The surface our binder covers is a patch of beta strands, bordered by loops and a little helix, on a bacterial metallo-beta-lactamase domain-containing protein. Every structure here is a computer model, and every effect on binding is predicted from those models, not measured.

Here is the target: MLKVPHHGSSNNLEVDFFERITADHYVFSGDGEHGNPERESLEMLFKARGKAKFQIHLTYPIDEIDVARAADWKKEQVKEQKRKAAGSKKAPRPNWSPANQSLAAFFNAQKLAGGQKICISDPAKPHVIDLLDPLGY

And here is the starting minibinder, 81 residues long: GRVLRRMRIEVLGHTLPAAFELDDNDRVILVVDVQGRPITIRRKGSHPPESPEQRERRIEREMESLLEAFRRRFPIMVFPQ

The two are predicted to dock like this:
Amino acid sequence: MLKVPHHGSSNNLEVDFFERITADHYVFSGDGEHGNPERESLEMLFKARGKAKFQIHLTYPIDEIDVARAADWKKEQVKEQKRKAAGSKKAPRPNWSPANQSLAAFFNAQKLAGGQKICISDPAKPHVIDLLDPLGY
Amino acid sequence: GRVLRRMRIEVLGHTLPAAFELDDNDRVILVVDVQGRPITIRRKGSHPPESPEQRERRIEREMESLLEAFRRRFPIMVFPQ
């Protein structure tokens, strides 16, 4: 049985997943409280799809997602530091840096190919996905 | 909009509440509740004047068309939290 990515979490299998099973619209509903969507998952999506047409949809404002992701990052870092102090050989993650860890910086740096779009929900109005005609979906 | 039918859809091992509704243009939309955040899925277009029987068949076709977005090669993928 194939492993399916959950909550936008990254791992080496995610590139293969995105290459094998493709979509026109990718909806990430993570609000950042558990670190999702992970920036690495989005990196793997862009790597897998290249110049193909697709749209990414975030269901929360990106600033809210990154505030929560940063808080989760620090919380997990503290746990990793405690494990290191207790003898773990695994290094704790680096400090949160907006340039290196935020989704906002990642998306702002992307040079989108034609037909690619990043759609961020506006809480003041419905988030709409327009399907192509029946033959183009 | 006016709710036609409530349902649940399966996406990547998750079950999400959804509803078919009619919008102000008498077209079917699918509203999916993604962990408290509604996403509206629709098709652009218009339809000619129609009989009540033609309207009923159109609505059925529009419902089926919107469901196909989740059943084949994932035109829409949803990654719930």

The binder lays one strand, around its residue 40, beside target His127 to Leu131, and another, around its residue 77, beside target His25 to Val27. Each design edits the best binder so far, which we call the parent.

## Design 1: p.Arg73Lys

Binder Arg73, in the helix, only grazes target Thr22 and Ala23. With lysine there, the design ranks about level, and the parent stays. Lysine keeps the positive charge and the same faint contacts, so there is probably little to distinguish them.

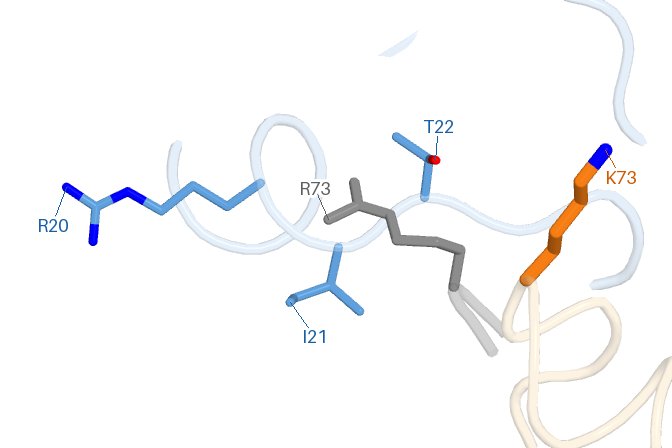
The p.Arg73Lys edit near target Arg20, Ile21 and Thr22, with the old side chain gray, the new one orange and the target's residues blue. Here and below, any dashes link polar atoms that lie close in one sampled model; the text follows the consensus of the predictions, so the two can differ.

## Design 2: p.Val34Tyr

Binder Val34, on a strand, rests against target Ser29. Tyrosine is predicted to weaken binding greatly, and we keep valine. Tyr34 does hydrogen-bond to Ser29, but binder Gln35 and Gln81 lose hydrogen bonds to target Ser29 and Asp31, and binder Ile39 leaves target His127. The large ring may be crowding its neighbours.

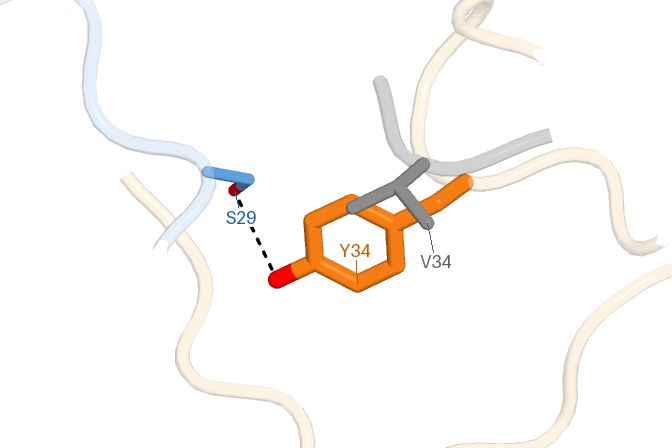
The p.Val34Tyr edit beside target Ser29.

## Design 3: p.Thr40Ile and p.His47Pro

Binder Thr40 pairs its backbone with target His127 and Ile129 and touches Val128, while His47, in a binder loop, has no lasting contact. The design ranks higher and becomes the parent.

Ile40 keeps the pairing and now covers target Pro126 as well as Val128. Like threonine, isoleucine is beta-branched and suits a strand, but it offers those nonpolar residues more hydrocarbon. Pro47 just brushes target Tyr137, and binder Arg43 gains a salt bridge to target Asp133. Better packing is a plausible reason, though we cannot divide the credit between the edits.

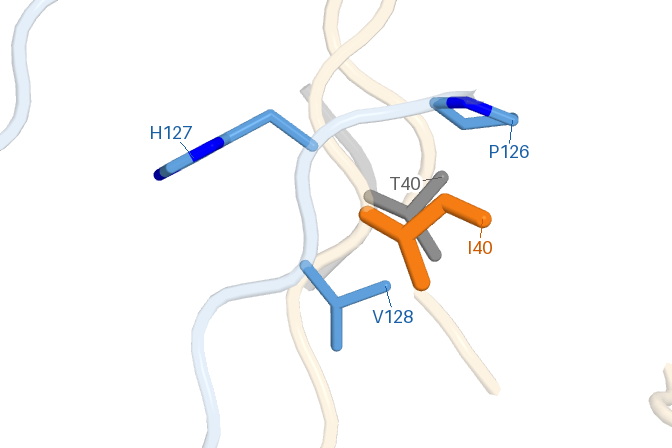
The p.Thr40Ile edit with target Pro126, His127 and Val128.

## Design 4: p.Gln35Thr and p.Ile76Phe

Gln35, in a binder loop, hydrogen-bonds to target Ser29, and Ile76, on a binder strand, lies against target His25 and Leu131. Predicted affinity decreases, so neither edit is kept. The shorter Thr35 loses the hydrogen bond, and Phe76 trades Leu131 for target Ile129. Either change could be responsible.

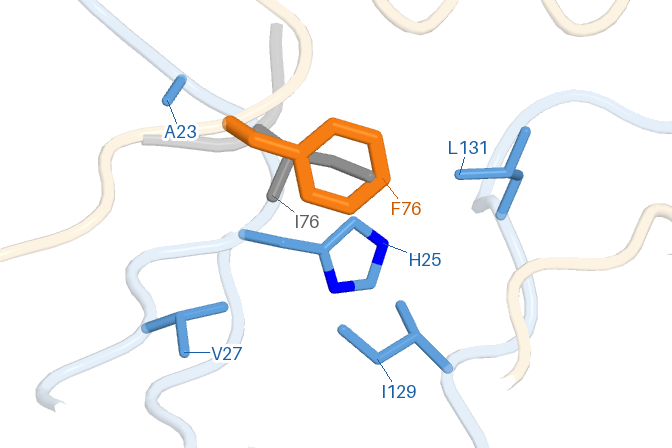
The p.Ile76Phe edit among target His25, Ile129 and Leu131.

## Design 5: p.Arg42Lys and p.Arg61Tyr

Binder Arg42 pairs with the target strand, touches Val128 and forms a salt bridge with Asp130. Arg61, in the binder helix, skims target Gly136 and Tyr137. This design is far inferior by the score and is dropped.

Lys42 keeps the backbone pairing but not the salt bridge, Tyr61 hardly engages, and binder Arg43 loses its bridge to target Asp133. Arginine's longer reach and broad charged tip may matter on this acidic stretch, although the lysine is never tested alone.

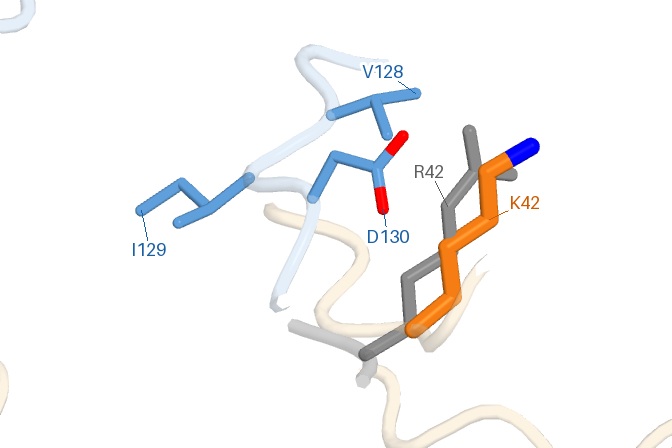
The p.Arg42Lys edit with target Val128, Ile129 and Asp130.

## Design 6: p.Arg43His and p.Met77Ile

Binder Arg43, in a loop, makes that bridge to target Asp133 and touches Leu131, Pro134 and Leu135. Binder Met77 spreads over target Phe17, Ile21, Thr22, Ala23 and Tyr26. Together the edits are expected to reduce affinity, and the parent stands. His43, shorter and mostly neutral, gives up the bridge, while Ile77 keeps its backbone pairing but reaches only Ala23 and Tyr26. Both losses may contribute.

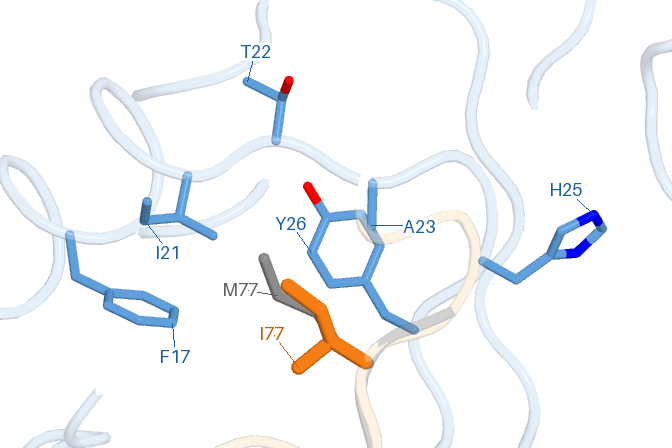
The p.Met77Ile edit near target Phe17, Ile21, Ala23 and Tyr26.

## Design 7: p.Phe74Leu and p.Ile76Asn

Binder Phe74 has only glancing contact with target Thr22 to Asp24, whereas binder Ile76 sits against target His25 and Leu131. The design ranks far lower and is set aside. The strand rearranges, with Leu74 taking over His25 and Leu131 and Asn76 moving to target Ile21 through Ala23. A polar amide may be unable to hold isoleucine's partly greasy site, but the edits are not separated.

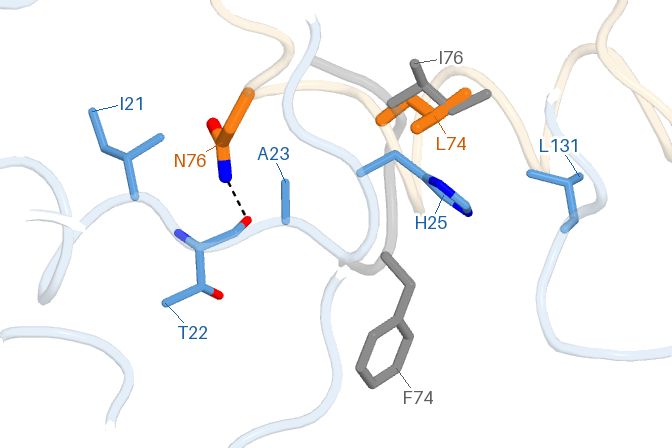
The p.Phe74Leu and p.Ile76Asn edits near target Ile21 to Ala23, His25 and Leu131, with the old binder laid onto the new pose.

## Design 8: p.Val78Tyr

Binder Val78, just past the strand, touches target Val27. Predicted affinity is essentially unchanged with tyrosine, so valine stays. Tyr78 adds a hydrogen bond to target Ser29, but binder Met77 loses target Thr22 and binder Phe79 loses target Phe17. The gains and losses may cancel.

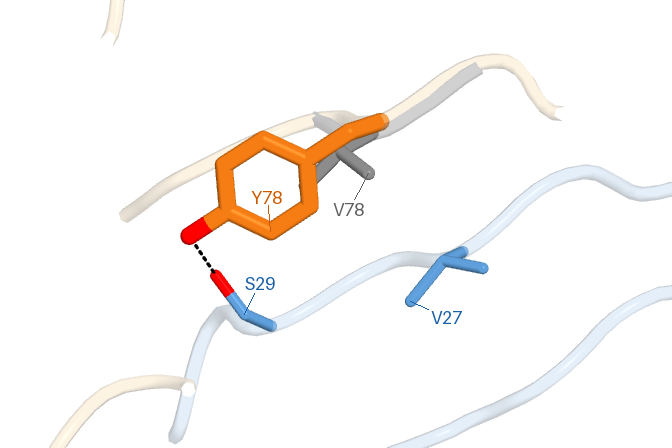
The p.Val78Tyr edit beside target Val27 and Ser29.

## Design 9: p.Gln35Asn and p.Phe74Val

We return to binder Gln35, hydrogen-bonded to target Ser29, and binder Phe74, loosely against target Thr22 to Asp24. This pair is predicted to strengthen binding, and it gives us a new parent.

Asn35 loses the hydrogen bond, as threonine did, so that bond seems dispensable. Val74 settles against target His25, and the strand slides along its partner by about two residues. Binder Met77 now pairs with target Val27 and Ser29 instead of His25 and Val27. Binder Arg73 gains backbone pairing and a salt bridge with target Asp24, while binder Arg43 loses its bridge to target Asp133. Valine's preference for strands may favor this new register, though neither edit is tested alone.

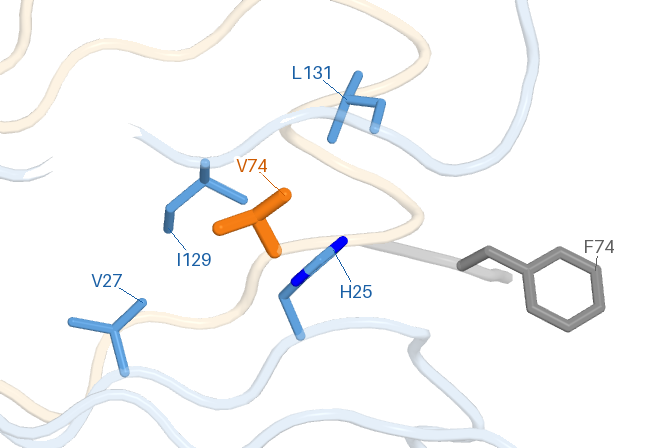
The p.Phe74Val edit near target His25, Val27, Ile129 and Leu131, with the old binder laid onto the new pose.

## Design 10: p.Val34Ala and p.Arg37Gln

In this parent, binder Val34 only brushes target Ser29. Binder Arg37 hydrogen-bonds to the backbone of target Thr59 and leans on Tyr60. The design is inferior by the score and is not kept. Ala34 makes little contact, and Gln37 touches Thr59 and Tyr60 without the hydrogen bond. The pose shifts, and binder Ile39 and Ile41 both leave target Ile129, a loss of nonpolar packing that may explain the decline.

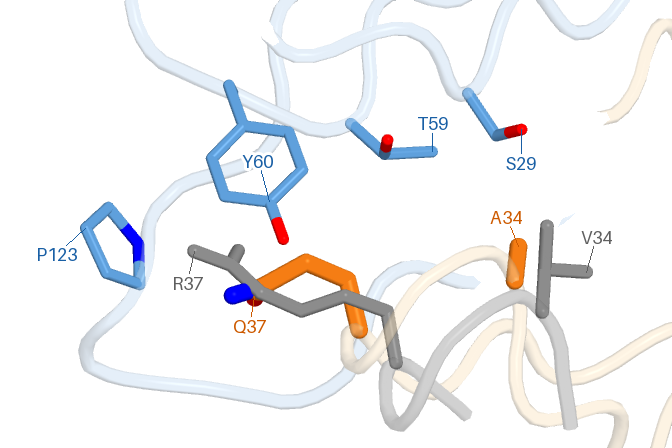
The p.Val34Ala and p.Arg37Gln edits near target Ser29, Thr59 and Tyr60.

## Design 11: p.Glu62Met

Glu62, in the binder helix, lies against target Leu135. Methionine makes no appreciable difference to the ranking, and glutamate remains. Met62 merely skims target Leu135 and Gly136, so its nonpolar side chain apparently finds little to bury itself against.

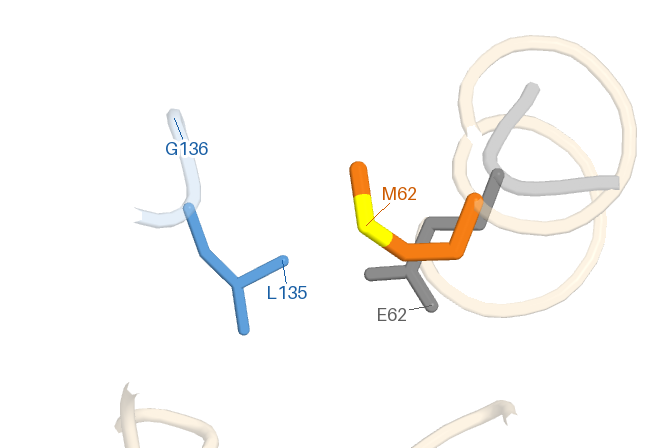
The p.Glu62Met edit near target Leu135 and Gly136.

## Design 12: p.Met77Ile

This edit now comes alone, and in the new register, where binder Met77 touches target Tyr26 and Phe28. Predicted affinity holds about steady, and the parent is unchanged. Ile77 keeps the backbone bonds and lies against target Phe18 and Phe28, suggesting that this aromatic patch accepts either hydrophobic side chain. Because the setting has changed, this does not settle which edit hurt design 6.

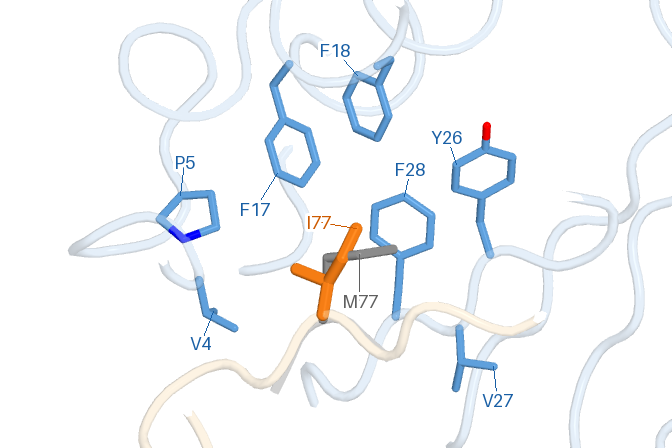
The p.Met77Ile edit among target Phe17, Phe18, Tyr26 and Phe28.

## Design 13: p.Ile41Phe and p.Phe79Leu

Binder Ile41 sits on target Ile129 and Leu131. Binder Phe79, in the tail, covers target Phe28 to Gly30, Asn36 and Pro37. Predicted affinity decreases sharply, and we discard both edits.

Phe41 loses Leu131. Leu79 moves to target Phe18 and Phe28 and makes the backbone bonds that belong to Met77 in the parent, suggesting that the strand has slipped. A poorly fitting ring at 41, a missing ring at 79, or both may be the cause.

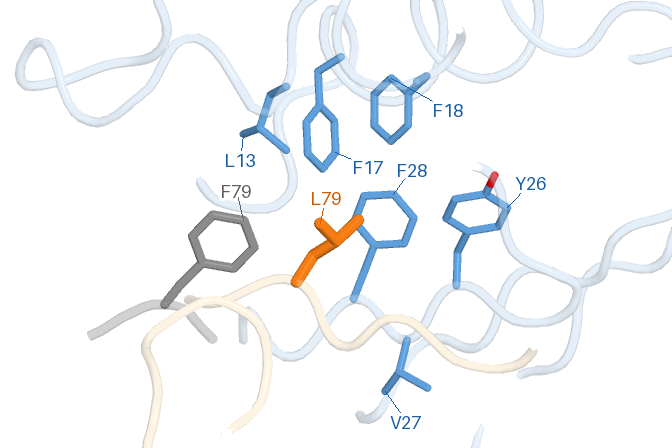
The p.Phe79Leu edit near target Phe18, Val27 and Phe28, with the old binder laid onto the new pose.

## Design 14: p.Arg72Trp

Arg72, in the binder helix, scarcely reaches target Ala23. The tryptophan design ranks much the same, so arginine stays. Trp72 is just as peripheral, and a large ring probably adds little without a surface to cover.

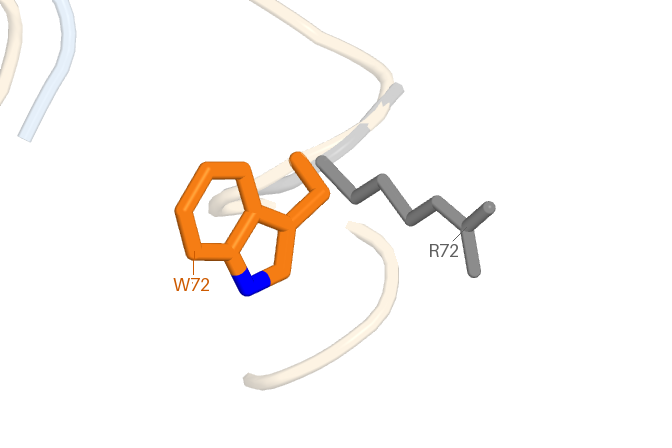
The p.Arg72Trp edit, with no target residue close enough to be drawn.

## Design 15: p.Pro75Ala

Binder Pro75, within the strand, touches target Ile21, Ala23 and Tyr26 and pairs its backbone with Val27. Alanine is expected to enhance affinity, and this design becomes the parent.

Of those side-chain contacts, Ala75 keeps only Tyr26, but its backbone now pairs with target His25 as well as Val27. Proline has no backbone NH to donate, so restoring that group likely completes the strand pairing. Next to it along the strand, binder Arg73 also gains a hydrogen bond to the backbone of target Leu131.

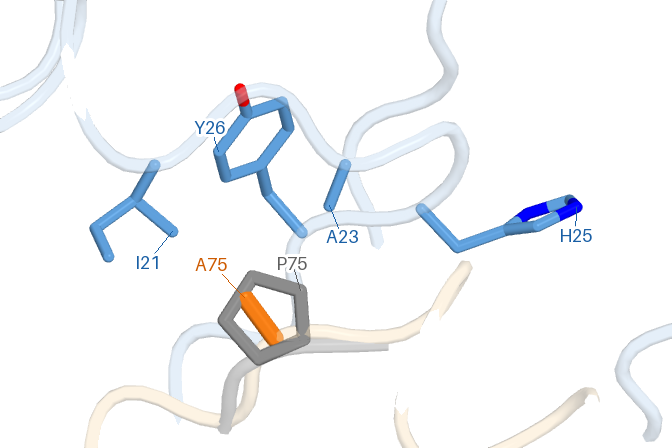
The p.Pro75Ala edit with target Ile21, Ala23, His25 and Tyr26.

## Design 16: p.Ile39Thr and p.Met77Glu

Binder Ile39 lies against target His127 and Ile129, and binder Met77 against target Phe17, Tyr26 and Phe28. The edits are predicted to weaken binding substantially, and the parent stays. Thr39 loses His127, while Glu77 keeps its backbone bonds but leaves Phe17 and Tyr26. A charge probably suits this aromatic patch poorly, though the smaller, more polar threonine may share the blame.

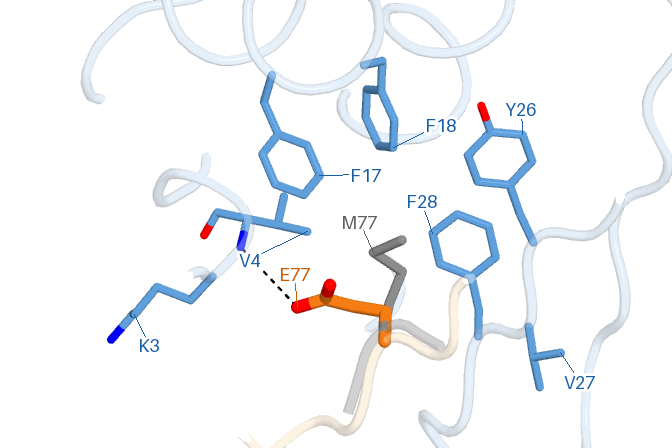
The p.Met77Glu edit near target Phe17, Tyr26 and Phe28.

## What the target wants

The best binder overall is design 15, which ranks far higher than the start and has a confidently predicted interface. It carries p.Gln35Asn, p.Thr40Ile, p.His47Pro, p.Phe74Val and p.Pro75Ala.

Here is its sequence: GRVLRRMRIEVLGHTLPAAFELDDNDRVILVVDVNGRPIIIRRKGSPPPESPEQRERRIEREMESLLEAFRRRVAIMVFPQ

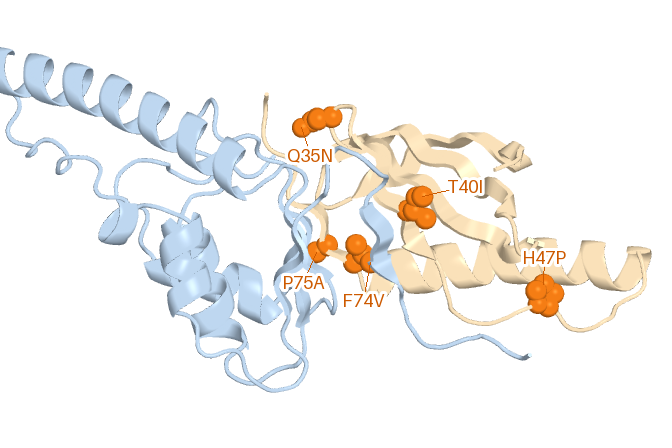
The final complex, with the target pale blue, the binder pale orange and the side chains that differ from the start as orange spheres.

The predictions favor a binder that pairs its backbone with both target strands. Along target Pro126 to Leu131, they favor branched hydrophobic side chains at binder positions 39 to 41, followed by Arg42 for target Asp130. Along target Asp24 to Ser29, they favor Arg73 for target Asp24 and Asp133, valine at 74, a small residue with a free backbone NH at 75, and isoleucine at 76. Methionine or isoleucine at binder 77 suits the aromatic patch around target Phe28, with binder Phe79 covering the adjoining loop. Binder Arg37 holds the edge at target Thr59 and Tyr60.

The clearest things to avoid are proline at binder 75 and a bulky ring at 34. Paired edits also caution, less certainly, against polar side chains at 39, 76 and 77, a ring at 41 or 76, and replacing Arg37, Arg42 or Phe79. Extra hydrophobic bulk at binder 62 or 72 brings no predicted gain.